# Mutating a minibinder against phospholipase D

The target is phospholipase D from Pseudomonadota.

Target sequence: MLKAICTARHSVHLSAYSFTSPAIVQALIDAHRRSVDVAVVADRKSNLVEDRSGKGRIALDLLSGAGVGVRTIDVYPIHHDKFMVIDGESVETGSFNFTTSAARYNSENAVVMWHVPMVAQAYQQHWQSRFNQGRPWSGQASN

Starting binder sequence: SSDYIIVEIYFSEKGKEKEIEIKLDKKKISVDYEGVLKGINEKLKEEGYKYIIYADPKEKSIVLKNDDGEEFLLGSIN

Predicted structure:
């Protein structure tokens, strides 16, 4: 997962349910600083309402503050996506959330398909549809 | 930029991490979603693995099943 982000040369488009991991946040920021097109759409309710720890808000704030394109989506009862599209040609998809706690006793299962543009385009179209329906997250506390 | 599709499958079986790498010749498969899954299964069988990978339309997911019938959820196909 972190390695897939580190390999990105052009884009990382990430679709998440729960998104709180500092390691993933840092990897995305690092990719953005390499001039990679980094954009994230995450489930609004899971990260901003149900997450009483505040870690979801902090993660989204860090990304937005670094200049990463961040949106939250609430038009579905649950936005349960857990995948990323790399460079428009590779996909990582799995059964885990992008959280630190998911790595503990859960089976961490994933498939990475490298350099398969036709498959990646299907995921990219899905990601683009969800991102377009998301609301930009600016991290403004004062509004 | 190769003639091959590289597929990496990561899963935990009985507390042990497993990693399978599958190399599919683009000229021998359909490179759509179903063609890739079929190619993975043919290669797993060819290499002596007793795993089956498939799409579960009911759960909208990719599933790996081992010889003991244990299933591992690998991702969503939406």
């Amino acid at each position: 997962m972190l390695k897939a982000i580190c390999t990105a040369r052009h884009s990382v488009h990430l679709s998440a349910y729960s998104f709180t991991s500092p390691a993933i946040v840092q990897a995305l920021i690092d990719a953005h600083r390499r001039s990679v097109d980094v954009a994230v759409v995450a489930d609004r309710k899971s990260n901003l309402v149900e997450d009483r720890s505040g870690k979801g808000r902090i993660a989204l704030d860090l990304l937005s503050g670094a200049g990463v394109g961040v949106r939250t989506i609430d038009v579905y009862p649950i936005h349960h996506d857990k995948f990323m599209v790399i460079d428009g040609e590779s996909v990582e998809t799995g059964s885990f959330n992008f959280t630190t706690s998911a790595a503990r006793y859960n089976s961490e299962n994933a498939v990475v398909m490298w350099h398969v543009p036709m498959v990646a385009q299907a995921y990219q179209q899905h990601w683009q549809s969800r991102f377009n329906q998301g609301r930009p997250w600016s991290g403004q506390a004062s509004n | 930029s190769s003639d091959y599709i590289i597929v990496e499958i990561y899963f935990s079986e009985k507390g042990k991490e497993k990693e399978i790498e599958i190399k599919l010749d683009k000229k021998k498969i359909s490179v759509d979603y179903e063609g890739v899954l079929k190619g993975i299964n043919e290669k797993l069988k060819e290499e002596g693995y007793k795993y089956i990978i498939y799409a579960d339309p009911k759960e909208k997911s990719i599933v790996l099943k081992n010889d003991d019938g244990e299933e591992f959820l690998l991702g969503s196909i939406n």

All structures and binding outcomes here are computational predictions, and none has been measured in an experiment.

## Design 1: D32I + N78T

D32I + N78T scores far below the starting design, which stays as the parent. In the parent, binder Asp32 only grazes target Met118 and Val119, and binder Asn78 lies loosely beside target Asp81 and His126. The mutant cannot be placed reliably on the target, and these faint loop contacts do not explain so large a drop.

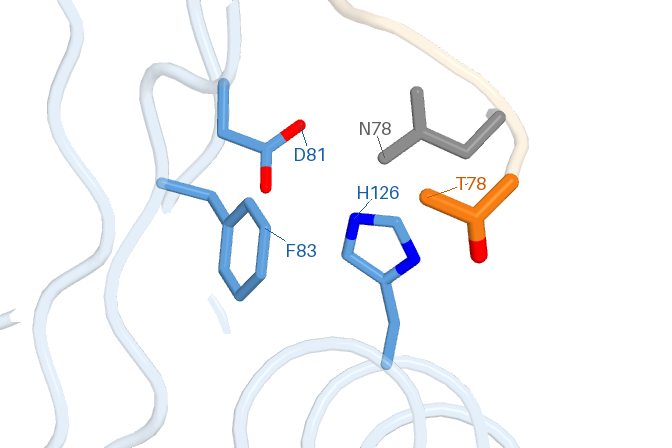
N78T overlaid on the parent's pose, with the old side chain gray, the new one orange, and target Asp81, Phe83 and His126 blue. Dashes in these pictures mark polar contacts in a single prediction; some don't hold up in repeat predictions, and the text doesn't count them.

## Design 2: I9W + Y33V

I9W + Y33V scores level with the parent and is not kept. In the binder's first strand, Ile9 brushes target Ala110, whereas the larger Trp9 rests against target Val111. In its first helix, Val33 retains Tyr33's contact with target Val119. The binder shifts, bringing its Val36 and Ile62 onto the target while its Leu73 and Leu74 lose packing, so gains and losses may cancel.

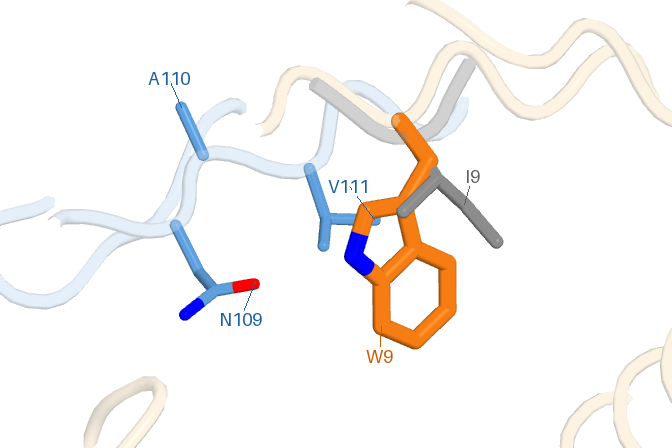
I9W with target Asn109, Ala110 and Val111.

## Design 3: I9T + K26I

The calculation strongly disfavors I9T + K26I, and both mutations are dropped. Binder Ile9 and Lys26 make only marginal contact in the parent, with target Ala110 and His115 respectively. No dependable pose emerges for the mutant, leaving the cause unresolved.

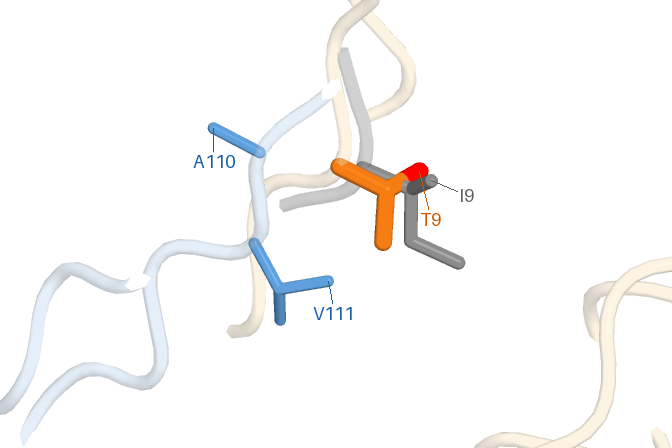
I9T with target Ala110 and Val111.

## Design 4: E17R + L73N

E17R + L73N is predicted to boost binding greatly and becomes the parent. Glu17, in the binder's second strand, has no stable partner on the target, but Arg17 hydrogen-bonds to the backbone of target Glu108. A long, positive donor plausibly suits this acidic loop residue better than another carboxylate does. In the binder's fifth strand, Asn73 keeps Leu73's backbone hydrogen bond to target Asn109, though the contacts with target Ser95 are absent in this model.

Elsewhere, binder Lys26 gains a hydrogen bond to the backbone of target His115, and binder Tyr33 engages target Tyr123. Neither mutation can be credited alone.

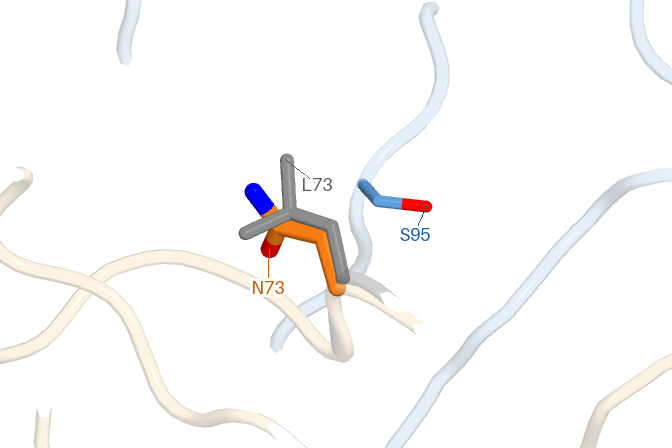
L73N with target Ser95.

## Design 5: D32T + N78H

With D32T + N78H, predicted binding is essentially unchanged, and the parent stands. Binder Thr32, like Asp32, only skims target Val119. Binder Asn78 lies against target Tyr123 and His126 and hydrogen-bonds to the latter. His78 keeps both neighbors and gives up that bond while reaching target Phe83, possibly an even trade.

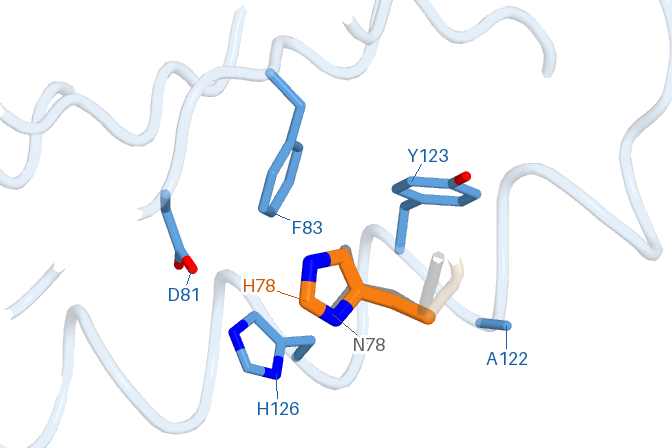
N78H with target Asp81, Phe83, Ala122, Tyr123 and His126.

## Design 6: Y33M + N78H

Y33M + N78H scores above the parent, and both mutations are carried forward. Binder Met33 loses the tyrosine's hydrogen bond to target Tyr123, but stays against target Val119 and Tyr123 and adds Met113. A flexible, nonpolar chain may fit this hydrophobic patch better than a rigid ring. Binder His78 again reaches target Phe83, while binder Val31 and Val36 settle against target Met118 and Met113 respectively. Design 5 hints that Met33 matters, but it also carries D32T, so the contributions are not cleanly separated.

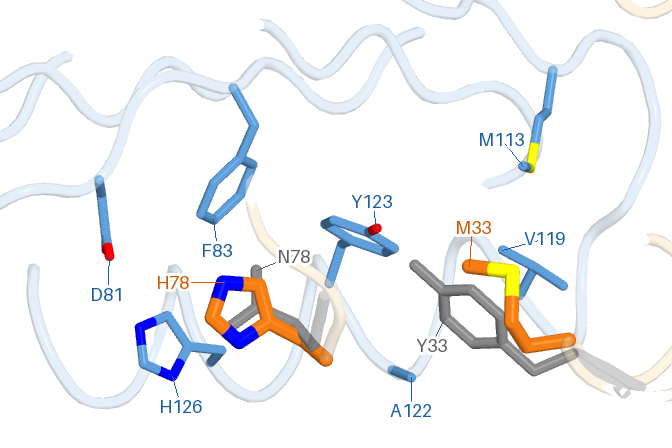
Y33M and N78H with target Asp81, Phe83, Met113, Val119, Ala122, Tyr123 and His126.

## Design 7: S1Y + S12A

S1Y + S12A is predicted to diminish binding sharply and is discarded. Binder position 1 has no lasting target contact as either residue. Binder Ser12 forms a backbone hydrogen bond with target Asn109, whereas Ala12 merely skirts target residues 106 to 109. The bonds from binder Arg17 and Lys26 also vanish, so a looser hold on the target's loops may underlie the drop.

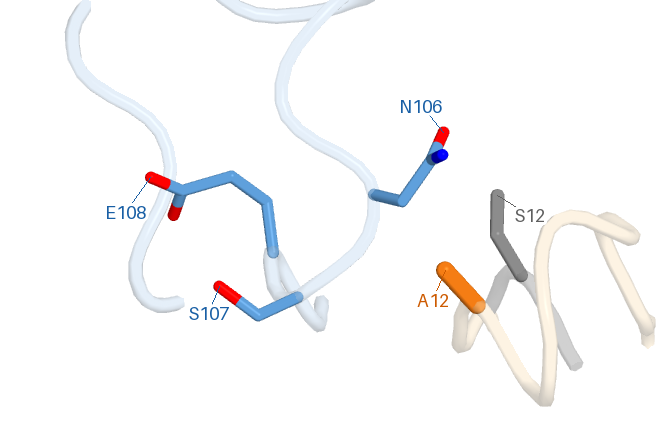
S12A with target Asn106, Ser107 and Glu108.

## Design 8: E8Q + G75L

E8Q + G75L scores below the parent and is not adopted. Binder Gln8 keeps Glu8's hydrogen bonds to target Val112 and Trp114, but loses the salt bridge to target Lys3 and the packing against Trp114. Binder Leu75 presses on target Thr93, Val111 and Tyr123, where Gly75 makes little contact. The added bulk may wedge the surfaces apart, since binder Met33 loses target Tyr123 and binder Asn73 loses a backbone bond to target Ser95.

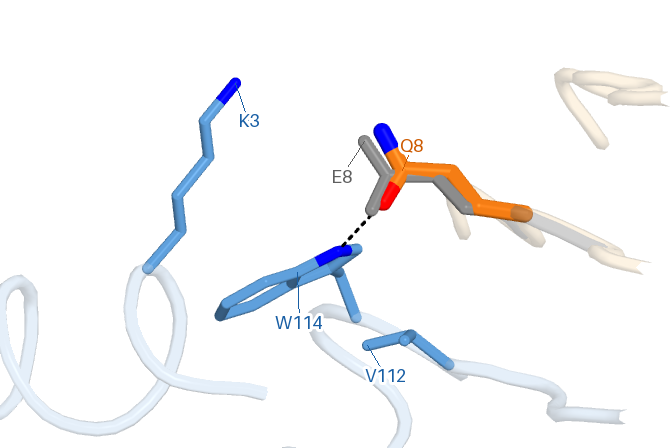
E8Q with target Lys3, Val112 and Trp114.

## Design 9: I9R + M33F

I9R + M33F is heavily disfavored by the calculation, so the parent remains. Binder Arg9 replaces the isoleucine's light contacts with a hydrogen bond to target Asn109. Binder Phe33 meets target Val119 and Ala122, abandoning Met113 and Tyr123. The pose moves, and binder Ser12 and Arg17 lose their hydrogen bonds. Either the stiff ring or a charge beside nonpolar target residues could be responsible.

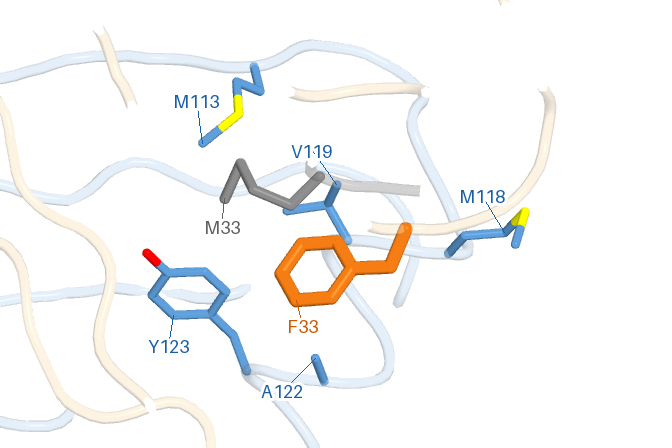
M33F with target Met113, Met118, Val119, Ala122 and Tyr123.

## Design 10: S12P + V31T

The calculation is indifferent to S12P + V31T, and neither is kept. Binder Pro12 lacks the serine's backbone bond to target Asn109, so that bond appears dispensable. Binder Thr31 sits more loosely on target Met118 than Val31 does, but neighboring Asp32 takes up contact with Met118 and may compensate.

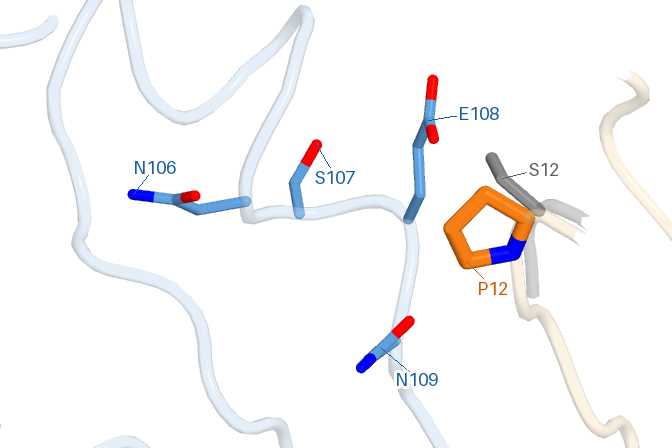
S12P with target Asn106, Ser107, Glu108 and Asn109.

## Design 11: E8V + K26E

E8V + K26E scores about the same as the parent, which is retained. Binder Val8 gives up the glutamate's interactions with target Lys3 and Trp114 but preserves backbone pairing with target Val112. Binder Glu26 loses the lysine's bond to the backbone of target His115. Neither original side chain seems essential.

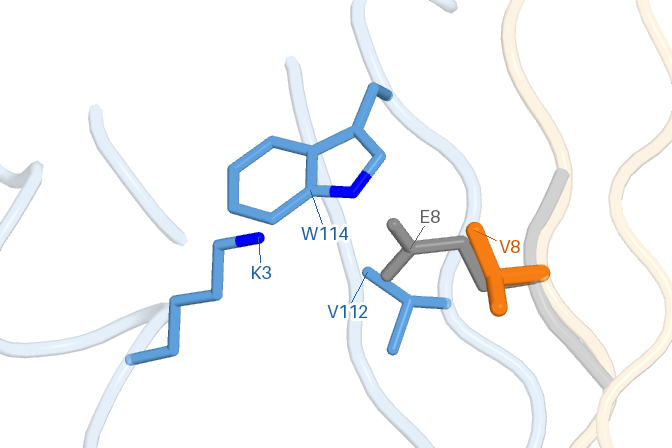
E8V with target Lys3, Val112 and Trp114.

## Design 12: D68K + I77V

D68K + I77V leaves predicted binding about where it is and is set aside. Binder loop position 68 makes no consistent target contact with either charge, and binder Ile77 and Val77 both just brush target Tyr123. The outcome fits their peripheral locations.

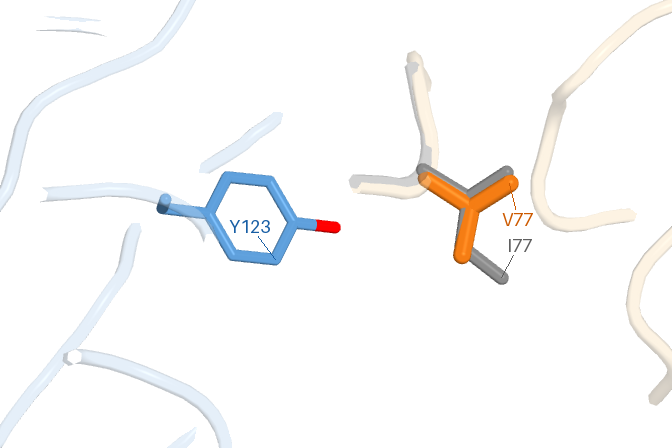
I77V with target Tyr123.

## Design 13: E8L + K26A

E8L + K26A falls far below the parent in the calculation and is dropped. Binder Leu8 keeps only the backbone pairing with target Val112, and binder Ala26 no longer reaches target His115. Similar losses are tolerated in design 11, so they do not explain this result. Wider changes may contribute: binder Ser12, Val31 and Met33 lose contacts with target Asn109, Met118 and Met113 respectively, despite new packing by binder Ile9 and Val36.

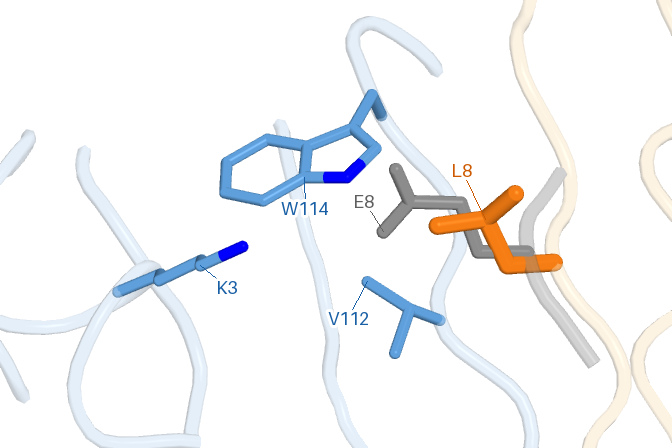
E8L with target Lys3, Val112 and Trp114.

## Design 14: I5L + I62T

I5L + I62T is predicted to diminish binding substantially, leaving the parent in place. Binder Leu5 rests on target Val116 just as Ile5 does. In the binder's fourth strand, Ile62 lightly borders target Thr93, Val111, Met113 and Tyr123, while Thr62 hydrogen-bonds to Tyr123. That bond may not repay placing a smaller, polar group in mostly nonpolar surroundings. Binder Val31 and Val36 also lose their contacts with target Met118 and Met113.

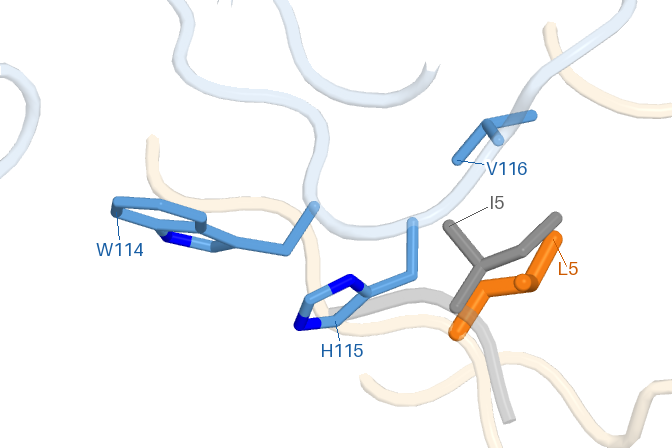
I5L with target Trp114, His115 and Val116.

## Design 15: E8V + F72A

E8V + F72A scores on a par with the parent and is not carried forward. Binder Val8 again retains only the backbone bond to target Val112, further evidence that the salt bridge is optional. Binder Phe72 hardly meets target Asn109, and the same holds for Ala72, so the ring seems to add little.

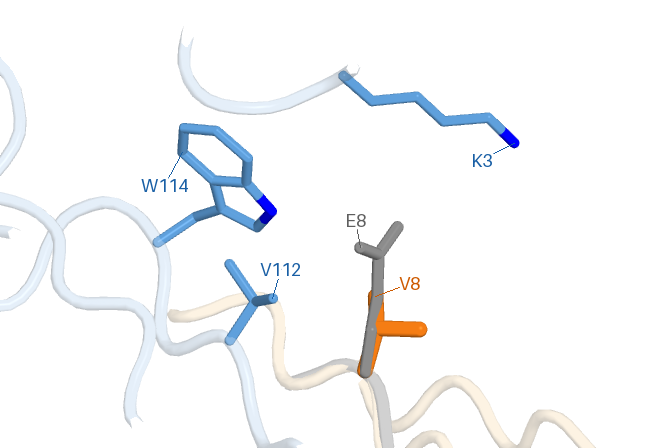
E8V with target Lys3, Val112 and Trp114.

## Design 16: I6A + H78F

I6A + H78F is neither favored nor disfavored, and the parent stays. Binder Ala6 preserves both the backbone pairing and the packing of Ile6 with target Trp114. Binder Phe78 nestles among target Phe83, Tyr123 and His126 as His78 does, suggesting that either ring suits this aromatic cluster.

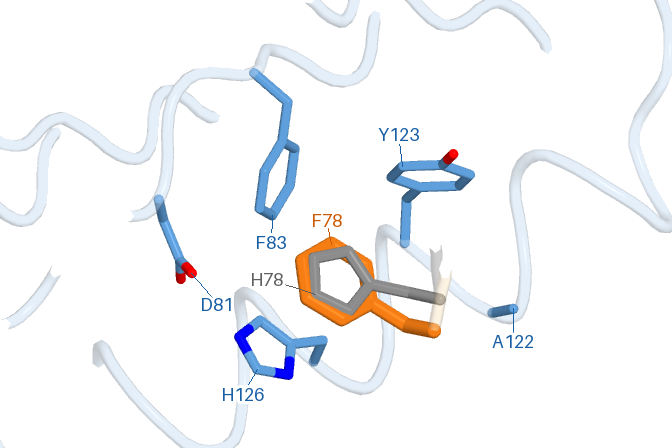
H78F with target Asp81, Phe83, Ala122, Tyr123 and His126.

## Design 17: R17F + H78Q

The calculation strongly disfavors R17F + H78Q, and the pair is discarded. The side chain of binder Phe17 cannot donate the arginine's hydrogen bond to target Glu108 and finds no other steady partner. Binder Gln78 leaves the aromatic cluster, only grazing target His126. Either loss, or both, could account for the decline.

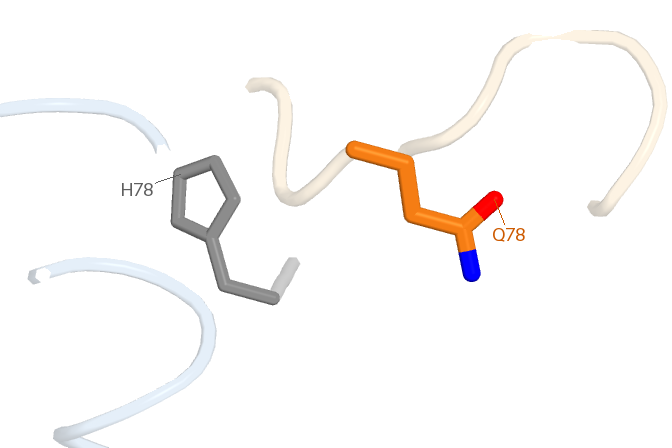
H78Q with the parent overlaid on the new pose and no target residue near enough to draw.

## Design 18: K26S + I62Y

K26S + I62Y scores much like the parent and does not replace it. Binder Ser26 loses the bond to target His115. Binder Tyr62 turns the isoleucine's light contacts into closer packing with target Thr93, Val111 and Met113, but binder Met33 loses target Met113 and Val119, and binder Val31 loses target Met118. The ring may gain its contacts at their expense.

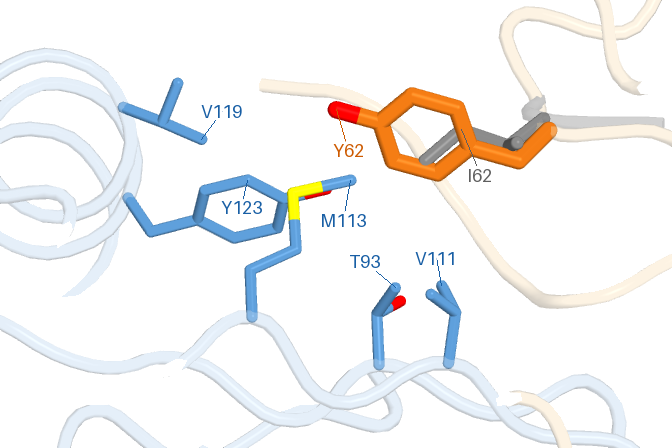
I62Y with target Thr93, Val111, Met113, Val119 and Tyr123.

## Final design: E17R + Y33M + L73N + N78H

Design 6 is the best overall. It scores far above the starting design, and its interface is modeled with confidence.

Final binder sequence: SSDYIIVEIYFSEKGKRKEIEIKLDKKKISVDMEGVLKGINEKLKEEGYKYIIYADPKEKSIVLKNDDGEEFNLGSIH

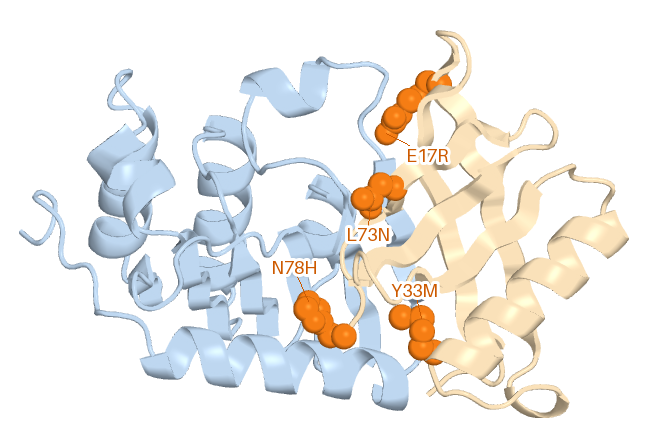
The final complex, with the target pale blue, the binder pale orange and side chains that differ from the start as orange spheres.

## What the predictions favor against this target

The predictions favor a binder that pairs its backbone with the target's strands. Binder Ile6, Glu8 and Tyr10 pair with target Trp114, Val112 and Ala110, and binder Leu74 pairs with target Gly94, flanked by backbone bonds from binder Asn73 and Ser76. Some side chains here can vary: alanine is tolerated at position 6 and valine at 8.

Beside these strands, the favored surface is nonpolar. Binder Ile5, Val7, Val31, Met33 and Val36 cover target Met113, Val116, Met118, Val119 and Tyr123, with flexible methionine at 33 spanning target strand and helix. A ring at binder position 78, histidine or phenylalanine, suits target Phe83, Tyr123 and His126. A long donor such as arginine at binder position 17 reaches the backbone of target Glu108.

Because the mutations come in pairs, the cautions are inferences. The calculations argue against a small polar residue at binder position 62, bulk at 75, arginine at 9 together with phenylalanine at 33, and removing both the donor at 17 and the ring at 78. Designs with polar replacements at 26 hold level, whereas those with nonpolar ones score far lower. An added contact is not enough by itself, and the predictions favor additions that leave the surrounding interface largely intact.